# An antibody Fv against a hydrogenase maturation protease

The target is a bacterial hydrogenase maturation protease. Its binding site combines helices bearing hydrophobic and acidic side chains with a short strand and neighboring loops.

Target sequence: MGRQGNRVLIIGYGNPGRLDDGLGPEFAARMEKLNLEGVTVDSNYQLAVEDAAAIAEHDFVIFADADTAGAEPFHFEAVVPRSHMSFSSHSISADALMAMAEDLLNSRAEAYMLGIRGYEFNQFGERISPKALENLDSALDFMKQALEDCNFENYVTRNTAENR

Starting Fv: VH: QVQLVQSGAEVKKPGSSVKVSCKASGYPFQFFDTNWVRQAPGQGLEWMGRVLPVFDEIDYAEKFKKRVTITADKSTSTAYMELSSLRSEDTAVYYCARWSSGSDKEYYWGQGTLVTVSS VL: EIVLTQSPDFQSVTPKEKVTITCSANSAVFMLYWYQQKPDQSPKLWVHGATNLMSGVPSRFSGSGSGTDFTLTINSLEAEDAATYYCHHSDDDPSTFGGGTKVEIK

The predicted pose of the binder on its target:
């Protein structure tokens, strides 16, 4: 048998103290409370080089973050590993992180970005706006369904009439 | 468990160099920054620089840039800080540290290495 | 370079009284940390993300603030709280510390 079971890593990231930028961590917190078998949940302020080690231990990685301009309620896209010449220990993009895990740790993880539409970002506060909470609820329901079969490529958002 | 163990105290003469080691264990050393911080007697904490071993990425504080060399040996999980052209004001405790990335997380400081510069 | 300025440099405080320590930055800080250091010891991370107490830190401590102005508060000073407190950021290089605030029991 190839992979045994579906080991899924969810990384929700953003700043809980910056209004809707807390969508990623809040998504992670709610997913963690579900105690789903085969699902590991992590919550960070931002992605870091050290996350490559965790990524290499999983079959699928779901990045969850706030989206300032994307389609409501959320969008879901594949993350294509891409090497970058410029990044640091303080900030690394999801595609660069996946490339590093593949190149240095032989990761075969398939990764996806769940961008949850938010609206309020420019002030300090731990409150997520009411409309962003509706989008979060939709993203939670979506992810629970996607996790039932882990055929995440079938759920990828495309440039369609619903995105126009 | 996660540990950072530093080399022992040293007494040095002005104009010489010192090289402090910091051996890491219990975590994937090469994927984390190792930071160097010093503290002169009765004074505050002062960042000297860092290394990210996986890419040999190194940054120095401007104050130390011309006298400090920071390196890492991935095979032994050991970071090094070398300070040259020592002066009496370089008398301090030198720490290595791994800081939390993101929300939680664990921090680890070495036990400190006292370097005394006297003639 | 982000410069962190702490105030005051020193406080001598009657037991059970409130201690307030401020940290001001010359530009916005995303991730601010507070450390506690006792004599002859390594610094200990006390607060991360400006407001989140590390495990084992007593609830009489609280962190607040965002952007450029941050505060560490001890609501009712205990003897074991006598120490030097540092604010710290690692948003950018160089990573910098505040000058420290020494807290003593009066």
């Amino acid at each position: 048998m190839g992979r045994q079971g579906n080991r899924v890593l969810i990384i929700g990231y953003g700043n809980p103290g910056r209004l809707d930028d807390g969508l990623g961590p809040e998504f992670a917190a709610r997913m963690e409370k579900l105690n789903l078998e085969g699902v590991t949940v992590d919550s960070n302020y931002q992605l870091a080089v050290e996350d490559a080690a965790a990524i290499a231990e999983h079959d699928f990685v779901i990045f969850a973050d706030a989206d300032t301009a994307g389609a409501e309620p959320f969008h879901f896209e594949a993350v294509v590993p891409r090497s970058h010449m410029s990044f640091s220990s303080h900030s690394i993009s999801a595609d660069a992180l996946m490339a590093m895990a593949e190149d240095l740790l032989n990761s075969r993880a398939e990764a996806y970005m769940l961008g949850i539409r938010g609206y309020e970002f420019n002030q300090f506060g731990e409150r997520i706006s009411p409309k962003a909470l509706e989008n979060l609820d939709s993203a939670l329901d979506f992810m629970k369904q996607a996790l039932e079969d882990c055929n995440f490529e079938n759920y990828v958002t495309r440039n369609t009439a619903e995105n126009r | 468990q996660v540990q950072l163990v530093q080399s022992g105290a040293e007494v040095k003469k002005p104009g010489s160099s010192v090289k402090v080691s910091c051996k890491a264990s219990g975590y994937p050393f090469q994927f984390f920054d190792t930071n160097w911080v010093r503290q002169a007697p009765g004074q505050g904490l002062e960042w000297m620089g860092r290394v990210l071993p996986v890419f040999d990425e190194i940054d120095y504080a401007e104050k130390f840039k011309k006298r400090v060399t920071i390196t890492a040996d991935k095979s032994t999980s050991t970071a090094y800080m070398e300070l040259s052209s020592l002066r009496s004001e370089d008398t301090a405790v030198y720490y290595c540290a791994r800081w939390s990335s993101g929300s939680d997380k664990e921090y680890y400081w070495g036990q400190g290495t006292l370097v005394t510069v006297s003639s | 370079e982000i410069v962190l300025t702490q105030s005051p440099d020193f406080q001598s405080v009657t037991p059970k009284e409130k201690v307030t320590i401020t940290c001001s930055a010359n530009s916005a800080v995303f991730m601010l940390y507070w450390y506690q250091q006792k004599p002859d010891q390594s610094p200990k991370l006390w607060v991360h993300g400006a407001t989140n107490l590390m495990s084992g830190v007593p609830s009489r401590f609280s962190g607040s603030g965002s952007g450029t102005d941050f505060t560490l508060t001890i609501n009712s000073l205990e003897a074991e709280d006598a120490a030097t407190y540092y604010c710290h950021h690692s948003d950018d290089d160089p990573s910098t510390f505040g000058g420290g605030t020494k807290v003593e029991i009066k």

Binder residues are always labeled heavy or light, and unlabeled residues are the target's. Numbering runs sequentially along each chain. Initially, the heavy chain covers a hydrophobic patch around Val49, while the light chain meets Tyr45 and His90. Structures and outcomes alike are computed: a prediction, not an assay, decides each comparison.

## Heavy Phe31 to Arg, light Asp92 to Ala

Heavy Phe31 rests on Val49, Leu104 and Leu105, while light Asp92 grazes His90. The variant is predicted to associate far less readily than the starting design, and cannot be placed reliably. A charge against the hydrophobic patch is a plausible cause.

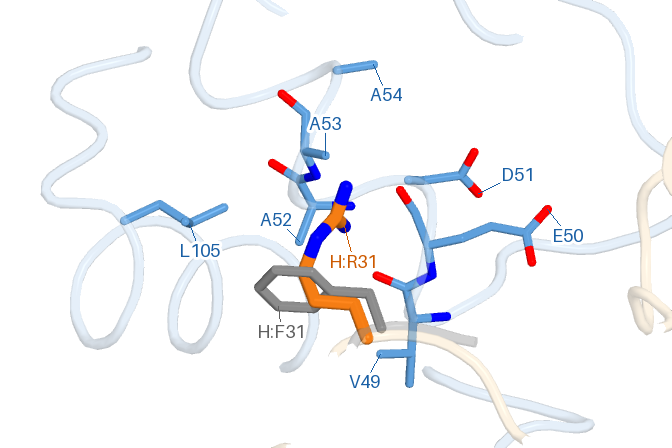
Heavy Phe31 to Arg, overlaid on the starting pose near Val49 and Leu105, with the old side chain gray, the new orange and the target blue. In every panel, a dashed line is a polar contact in that particular model; the text follows the consensus of the predictions, so the two can differ.

## Heavy Gly102 to Ser, light Phe30 to Leu

Heavy Gly102, in CDR-H3, only brushes Tyr45, against which light Phe30 packs. With both mutations installed, the Fv is predicted to be a far superior binder and becomes the current lead.

Heavy Ser102 nestles among Asn44, Leu47 and Ala48, pairs its backbone with those of Tyr45 and Gln46, and hydrogen-bonds to Glu50 and Asp51. Heavy Ser101 gains backbone bonds too, and light Leu30 meets Asn15. Anchoring CDR-H3 probably helps, though neither mutation is tested alone.

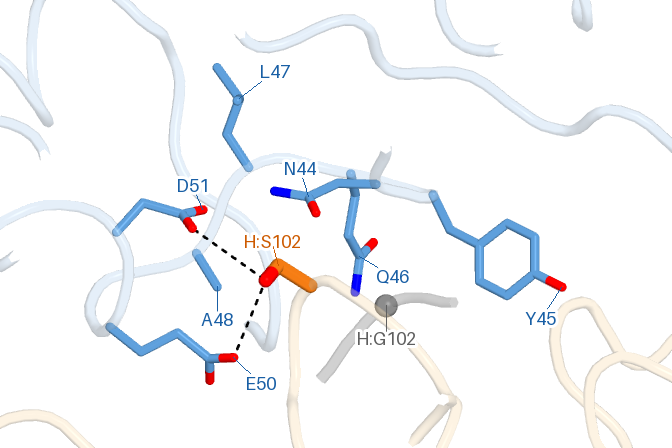
Heavy Gly102 to Ser among Asn44, Tyr45, Gln46, Glu50 and Asp51.

## Heavy Val54 to Phe, light Asp91 to His

Heavy Val54 skims Val49 and Leu104, and light Asp91 skims His90. Predicted engagement is reduced relative to the current lead. The new rings reach Leu104 and Tyr45 respectively, so the contacts do not explain the decline.

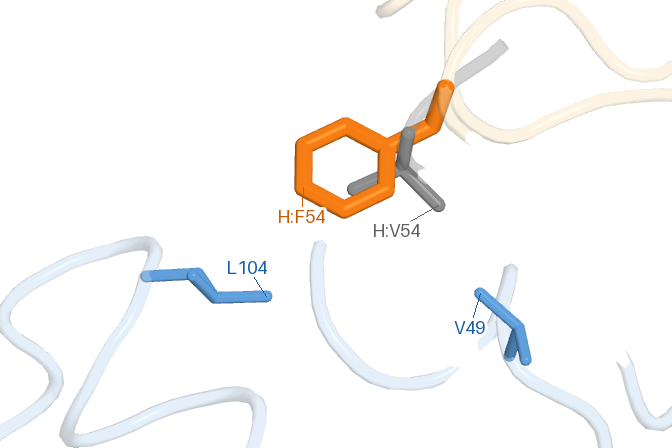
Heavy Val54 to Phe beside Val49 and Leu104.

## Light Met31 to Tyr, light Asp92 to Leu

Light Met31 lies against Tyr45, whereas light Asp92 hardly reaches His90. Modeled binding moves downward. Light Tyr31 bonds to the Ser43 backbone and light Leu92 meets Tyr45, but CDR-H3 loses backbone bonds to Tyr45 and Gln46, apparently a poor exchange.

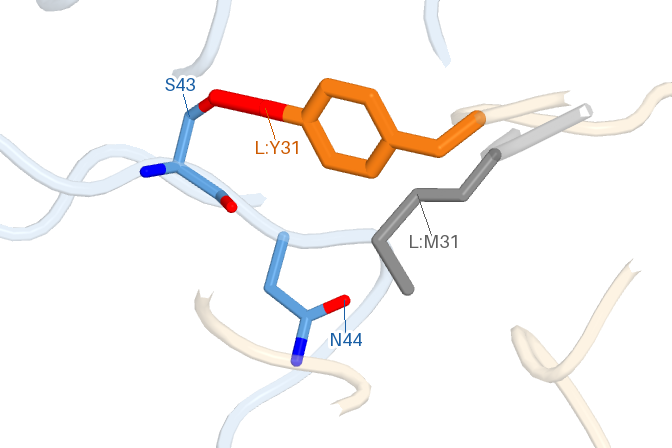
Light Met31 to Tyr near Ser43 and Asn44, with the old binder overlaid on the new pose.

## Heavy Ser100 to Thr, heavy Ser101 to Lys

Heavy Ser100 hydrogen-bonds to Glu50, and the heavy Ser101 backbone to Gln46 and Glu50. Compared with the current lead, the pair produces looser predicted binding. The threonine merely rests on Glu50, the lysine makes glancing contacts, and heavy Ser102 loses its Tyr45 bond, suggesting an unseated loop.

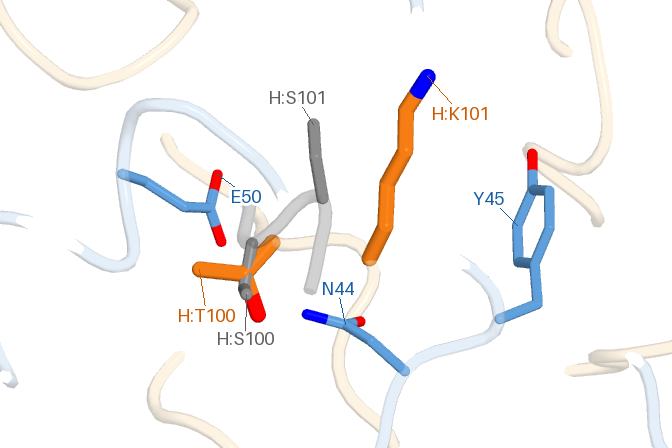
Heavy Ser100 to Thr and Ser101 to Lys near the target's Tyr45 and Glu50, with the old binder overlaid on the new pose.

## Heavy Ser102 to Glu, light Gly49 to Asp

Heavy Ser102 bonds to Tyr45, Gln46, Glu50 and Asp51, while light Gly49 grazes Tyr45. These mutations are expected to leave the Fv binding far less tightly. Heavy Glu102 retains only Asn44 packing, and light Asp49 adds nothing. The glutamate is probably too long, and repelled by the acidic pair.

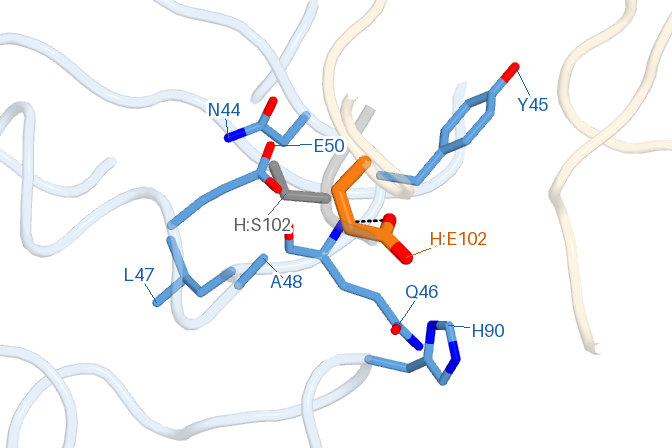
Heavy Ser102 to Glu near Asn44 and Glu50.

## Heavy Phe31 to Leu, heavy Ser101 to Ala

Heavy Phe31 now leans on Leu105, and heavy Ser101 bonds to Gln46 and Glu50. The variant is predicted to associate about as readily as the current lead, which is retained. Heavy Leu31 meets Val49 and Ala53. Heavy Ala101 keeps the backbone bonds and adds Tyr45, suggesting that the hydroxyl is dispensable.

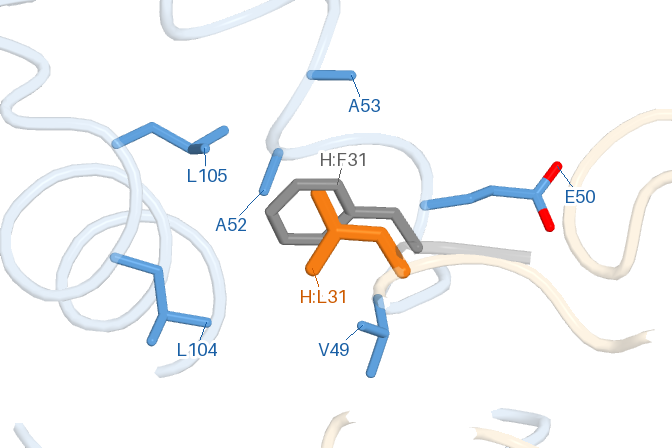
Heavy Phe31 to Leu among Val49, Ala53 and Leu105.

## Heavy Asp33 to Phe, light Ser90 to Arg

Heavy Asp33 has no lasting target contact, and light Ser90 brushes His90. With both replaced, the Fv is modeled as an inferior binder. Heavy Phe33 reaches Ser89, but light Arg90 finds no stable partner. The pose shifts and CDR-H3 loses bonds to Tyr45 and Gln46, which likely outweighs the added packing.

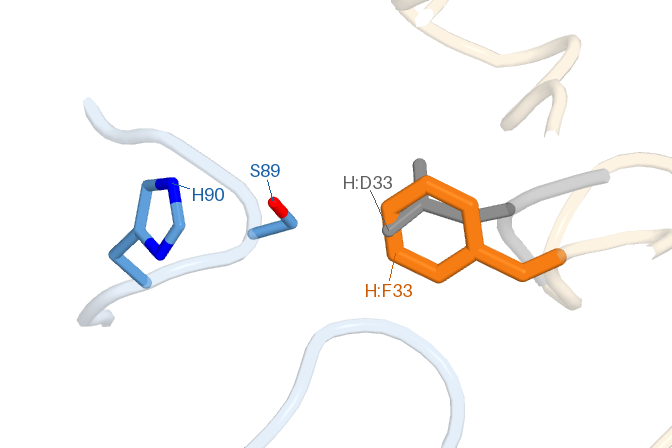
Heavy Asp33 to Phe beside Ser89 and His90.

## Light Leu30 to Phe, light Gly49 to Asn

Light Leu30 sits against Asn15, and light Gly49 scarcely meets Tyr45. Computed engagement is reduced. Both new side chains press on Tyr45, and the asparagine hydrogen-bonds to it, but heavy Ser101 loses its backbone bonds. Crowding Tyr45 may disturb CDR-H3.

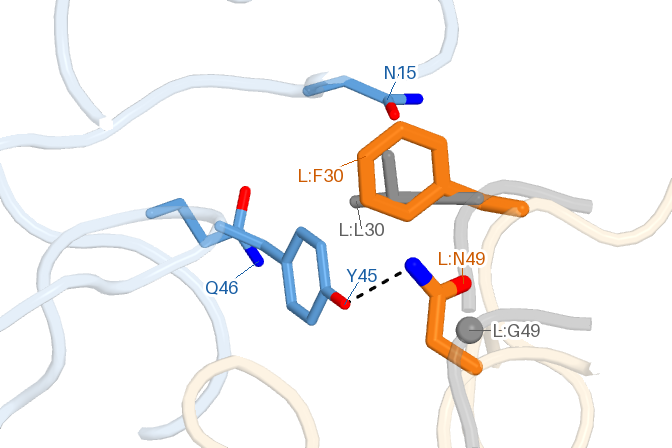
Light Leu30 to Phe and light Gly49 to Asn around Asn15 and Tyr45.

## Light Leu30 to Tyr, light Met31 to Tyr

These CDR-L1 neighbors contact Asn15 and Tyr45 respectively. Predicted binding declines. Light Tyr30 spreads across Asn15, Pro16 and Tyr45, and light Tyr31 again bonds to Ser43. CDR-H3 again loses backbone bonds, casting suspicion on light Tyr31.

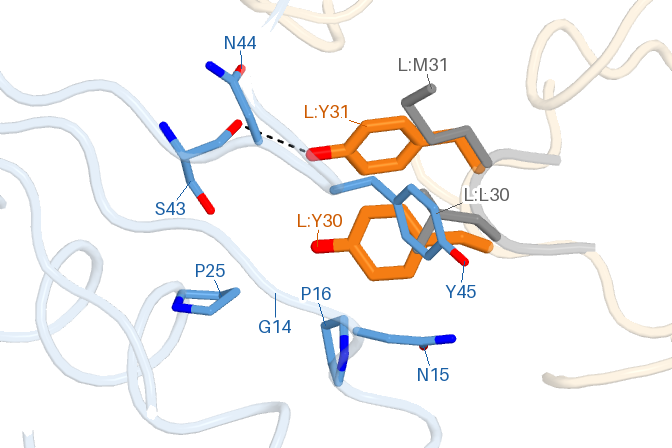
Light Leu30 to Tyr and light Met31 to Tyr near Asn15, Ser43 and Tyr45, with the old binder overlaid on the new pose.

## Heavy Phe55 to Asp, heavy Ser102 to Leu

Heavy Phe55 covers Val49, Met100 and Leu104, while heavy Ser102 grips the stretch from Asn44 to Asp51. The pair produces far looser modeled binding. The pose shifts, heavy Asp55 meets Phe87 instead, and heavy Leu102 makes only marginal contact. Both changes look mismatched: an acid for a hydrophobic patch, a hydrocarbon for a polar niche.

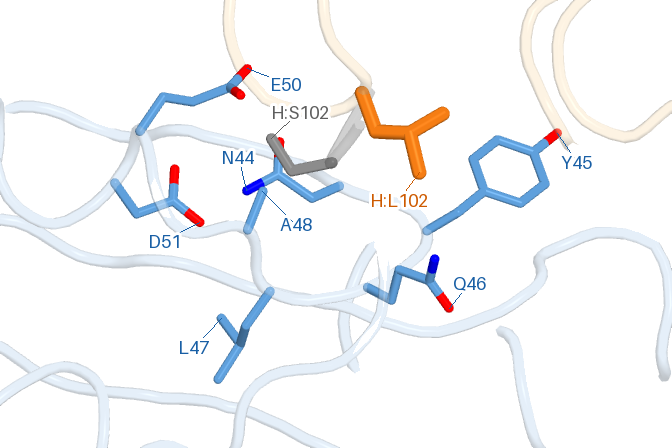
Heavy Ser102 to Leu near Asn44, Glu50 and Asp51.

## Heavy Pro28 to Ser, heavy Ser102 to Arg

Heavy Pro28 rests on Ala53, and heavy Ser102 occupies its niche beside Asp51. The resulting Fv is expected to bind far less tightly. Heavy Ser28 hardly reaches Ala53. Heavy Arg102 forms salt bridges with Asp42 and Asp51 but forfeits the backbone pairing, so complementary charge apparently cannot make up for bulk here.

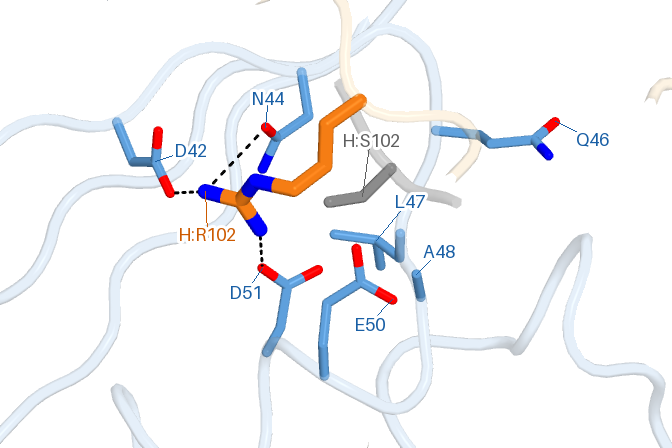
Heavy Ser102 to Arg beside Asp42, Asn44 and Asp51.

## Heavy Ser101 to Arg, heavy Ser103 to Lys

Heavy Ser101 bonds through its backbone to Gln46 and Glu50, and heavy Ser103 touches Asn44. The variant is predicted to associate more readily and becomes the current lead.

Heavy Arg101 preserves those bonds and hydrogen-bonds to His90, while heavy Lys103 forms salt bridges with Asp42 and Asp51. Positive charge probably helps here because it reaches the acids with heavy Ser102 still seated.

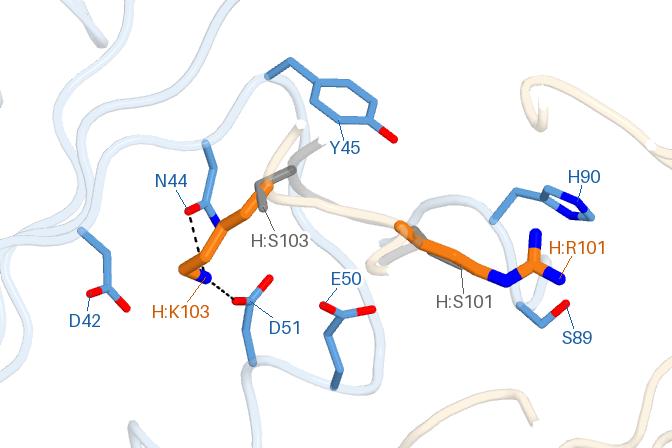
Heavy Ser101 to Arg and heavy Ser103 to Lys with Asp42, Asp51 and His90.

## Heavy Trp99 to Phe, heavy Asp104 to Leu

Heavy Trp99 makes no persistent target contact, and heavy Asp104 lies against Tyr45. With these mutations installed, the Fv is predicted to be an inferior binder. The contacts are essentially unchanged and leave the result unexplained.

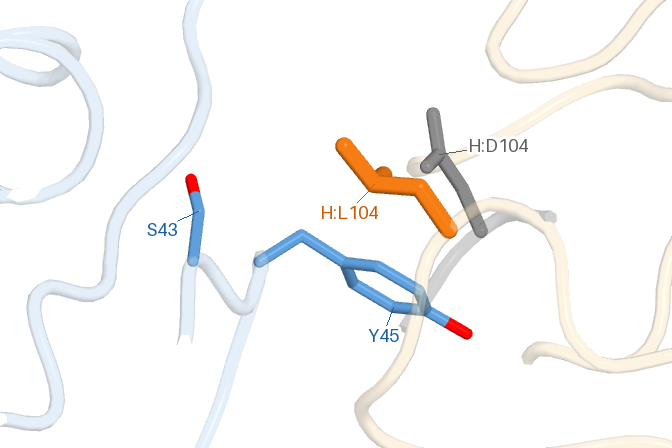
Heavy Asp104 to Leu beside Ser43 and Tyr45.

## Heavy Phe31 to Val, light Leu32 to Phe

Heavy Phe31 contacts Leu105, while light Leu32 has no regular target partner. Predicted engagement improves, and this design becomes the current lead.

Heavy Val31 settles against Val49 and Glu50, pairing backbones with the latter. Heavy Pro28, heavy Phe32 and heavy Leu52 gain packing, although heavy Ser102 loses its Glu50 bond. The smaller side chain may let CDR-H1 sit closer. Light Phe32 stays off the target but could contribute indirectly.

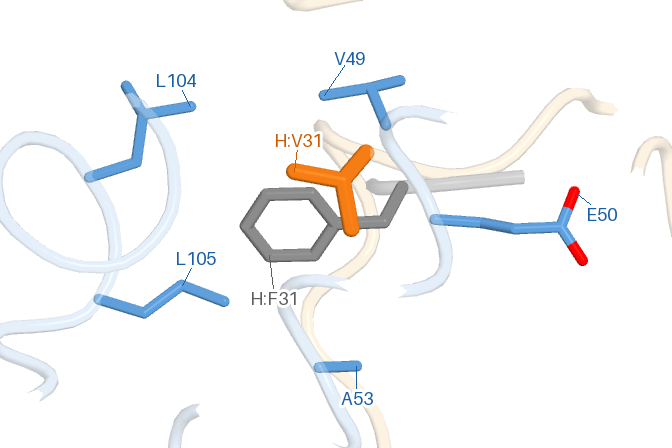
Heavy Phe31 to Val among Val49, Glu50 and Leu105.

## Heavy Val31 to Gly, heavy Arg101 to Gln

Heavy Val31 engages Val49 and Glu50, while heavy Arg101 contacts Gln46, Ala48, Glu50 and His90. Modeled binding falls steeply, and no dependable pose emerges. Lost packing, added flexibility and lost charge could all contribute.

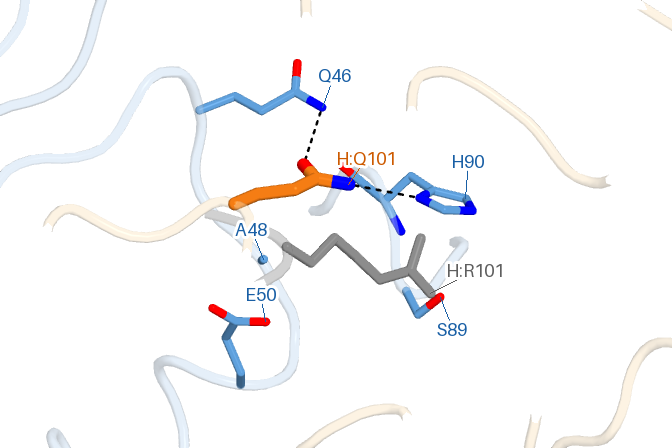
Heavy Arg101 to Gln near Gln46, Glu50 and His90.

## Heavy Pro28 to Trp, heavy Val31 to Asp

Heavy Pro28 fits against Ala53 and Leu105, and heavy Val31 against Val49 and Glu50. The pair produces far looser predicted binding, with an uncertain pose. Tryptophan may be too bulky, and aspartate may be repelled by Glu50.

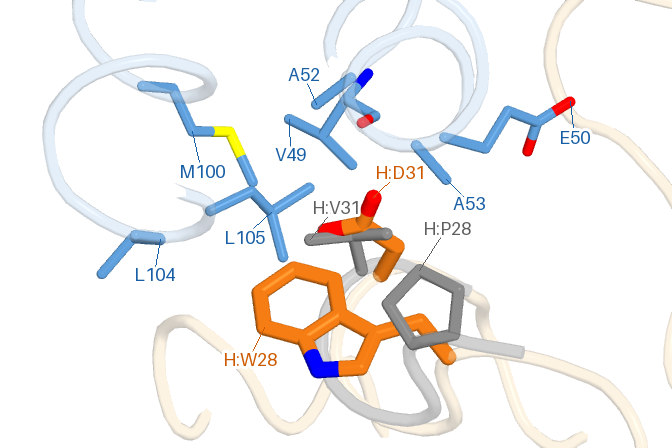
Heavy Pro28 to Trp and heavy Val31 to Asp near Val49, Glu50, Ala53 and Leu105.

## What the target wants from a binder

The best design carries heavy Phe31 to Val, heavy Ser101 to Arg, heavy Gly102 to Ser, heavy Ser103 to Lys, light Phe30 to Leu and light Leu32 to Phe. It is predicted to bind far better than the start, with a confidently modeled interface.

Final Fv: VH: QVQLVQSGAEVKKPGSSVKVSCKASGYPFQVFDTNWVRQAPGQGLEWMGRVLPVFDEIDYAEKFKKRVTITADKSTSTAYMELSSLRSEDTAVYYCARWSRSKDKEYYWGQGTLVTVSS VL: EIVLTQSPDFQSVTPKEKVTITCSANSAVLMFYWYQQKPDQSPKLWVHGATNLMSGVPSRFSGSGSGTDFTLTINSLEAEDAATYYCHHSDDDPSTFGGGTKVEIK

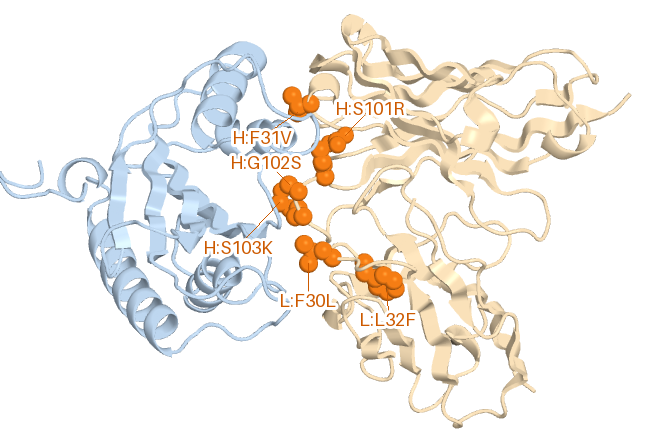
The final complex, target pale blue and binder pale orange, with mutated side chains as orange spheres.

The predictions favor a CDR-H3 whose backbone bonds to Tyr45, Gln46 and Glu50. Small polar serines suit heavy positions 100 and 102, while long basic residues at heavy 101 and 103 reach His90 and the Asp42–Asp51 pair respectively. The helical patch favors nonpolar partners: compact heavy Pro28 and heavy Val31, and aromatic heavy Phe32 and heavy Phe55. Light Leu30 and light Met31 supply modest packing around Tyr45.

Because mutations come in pairs, individual preferences remain inferences. With that caution, the predictions argue against large residues at heavy 102, charge or glycine at heavy 31, and new light-chain contacts gained at the expense of CDR-H3 backbone bonds.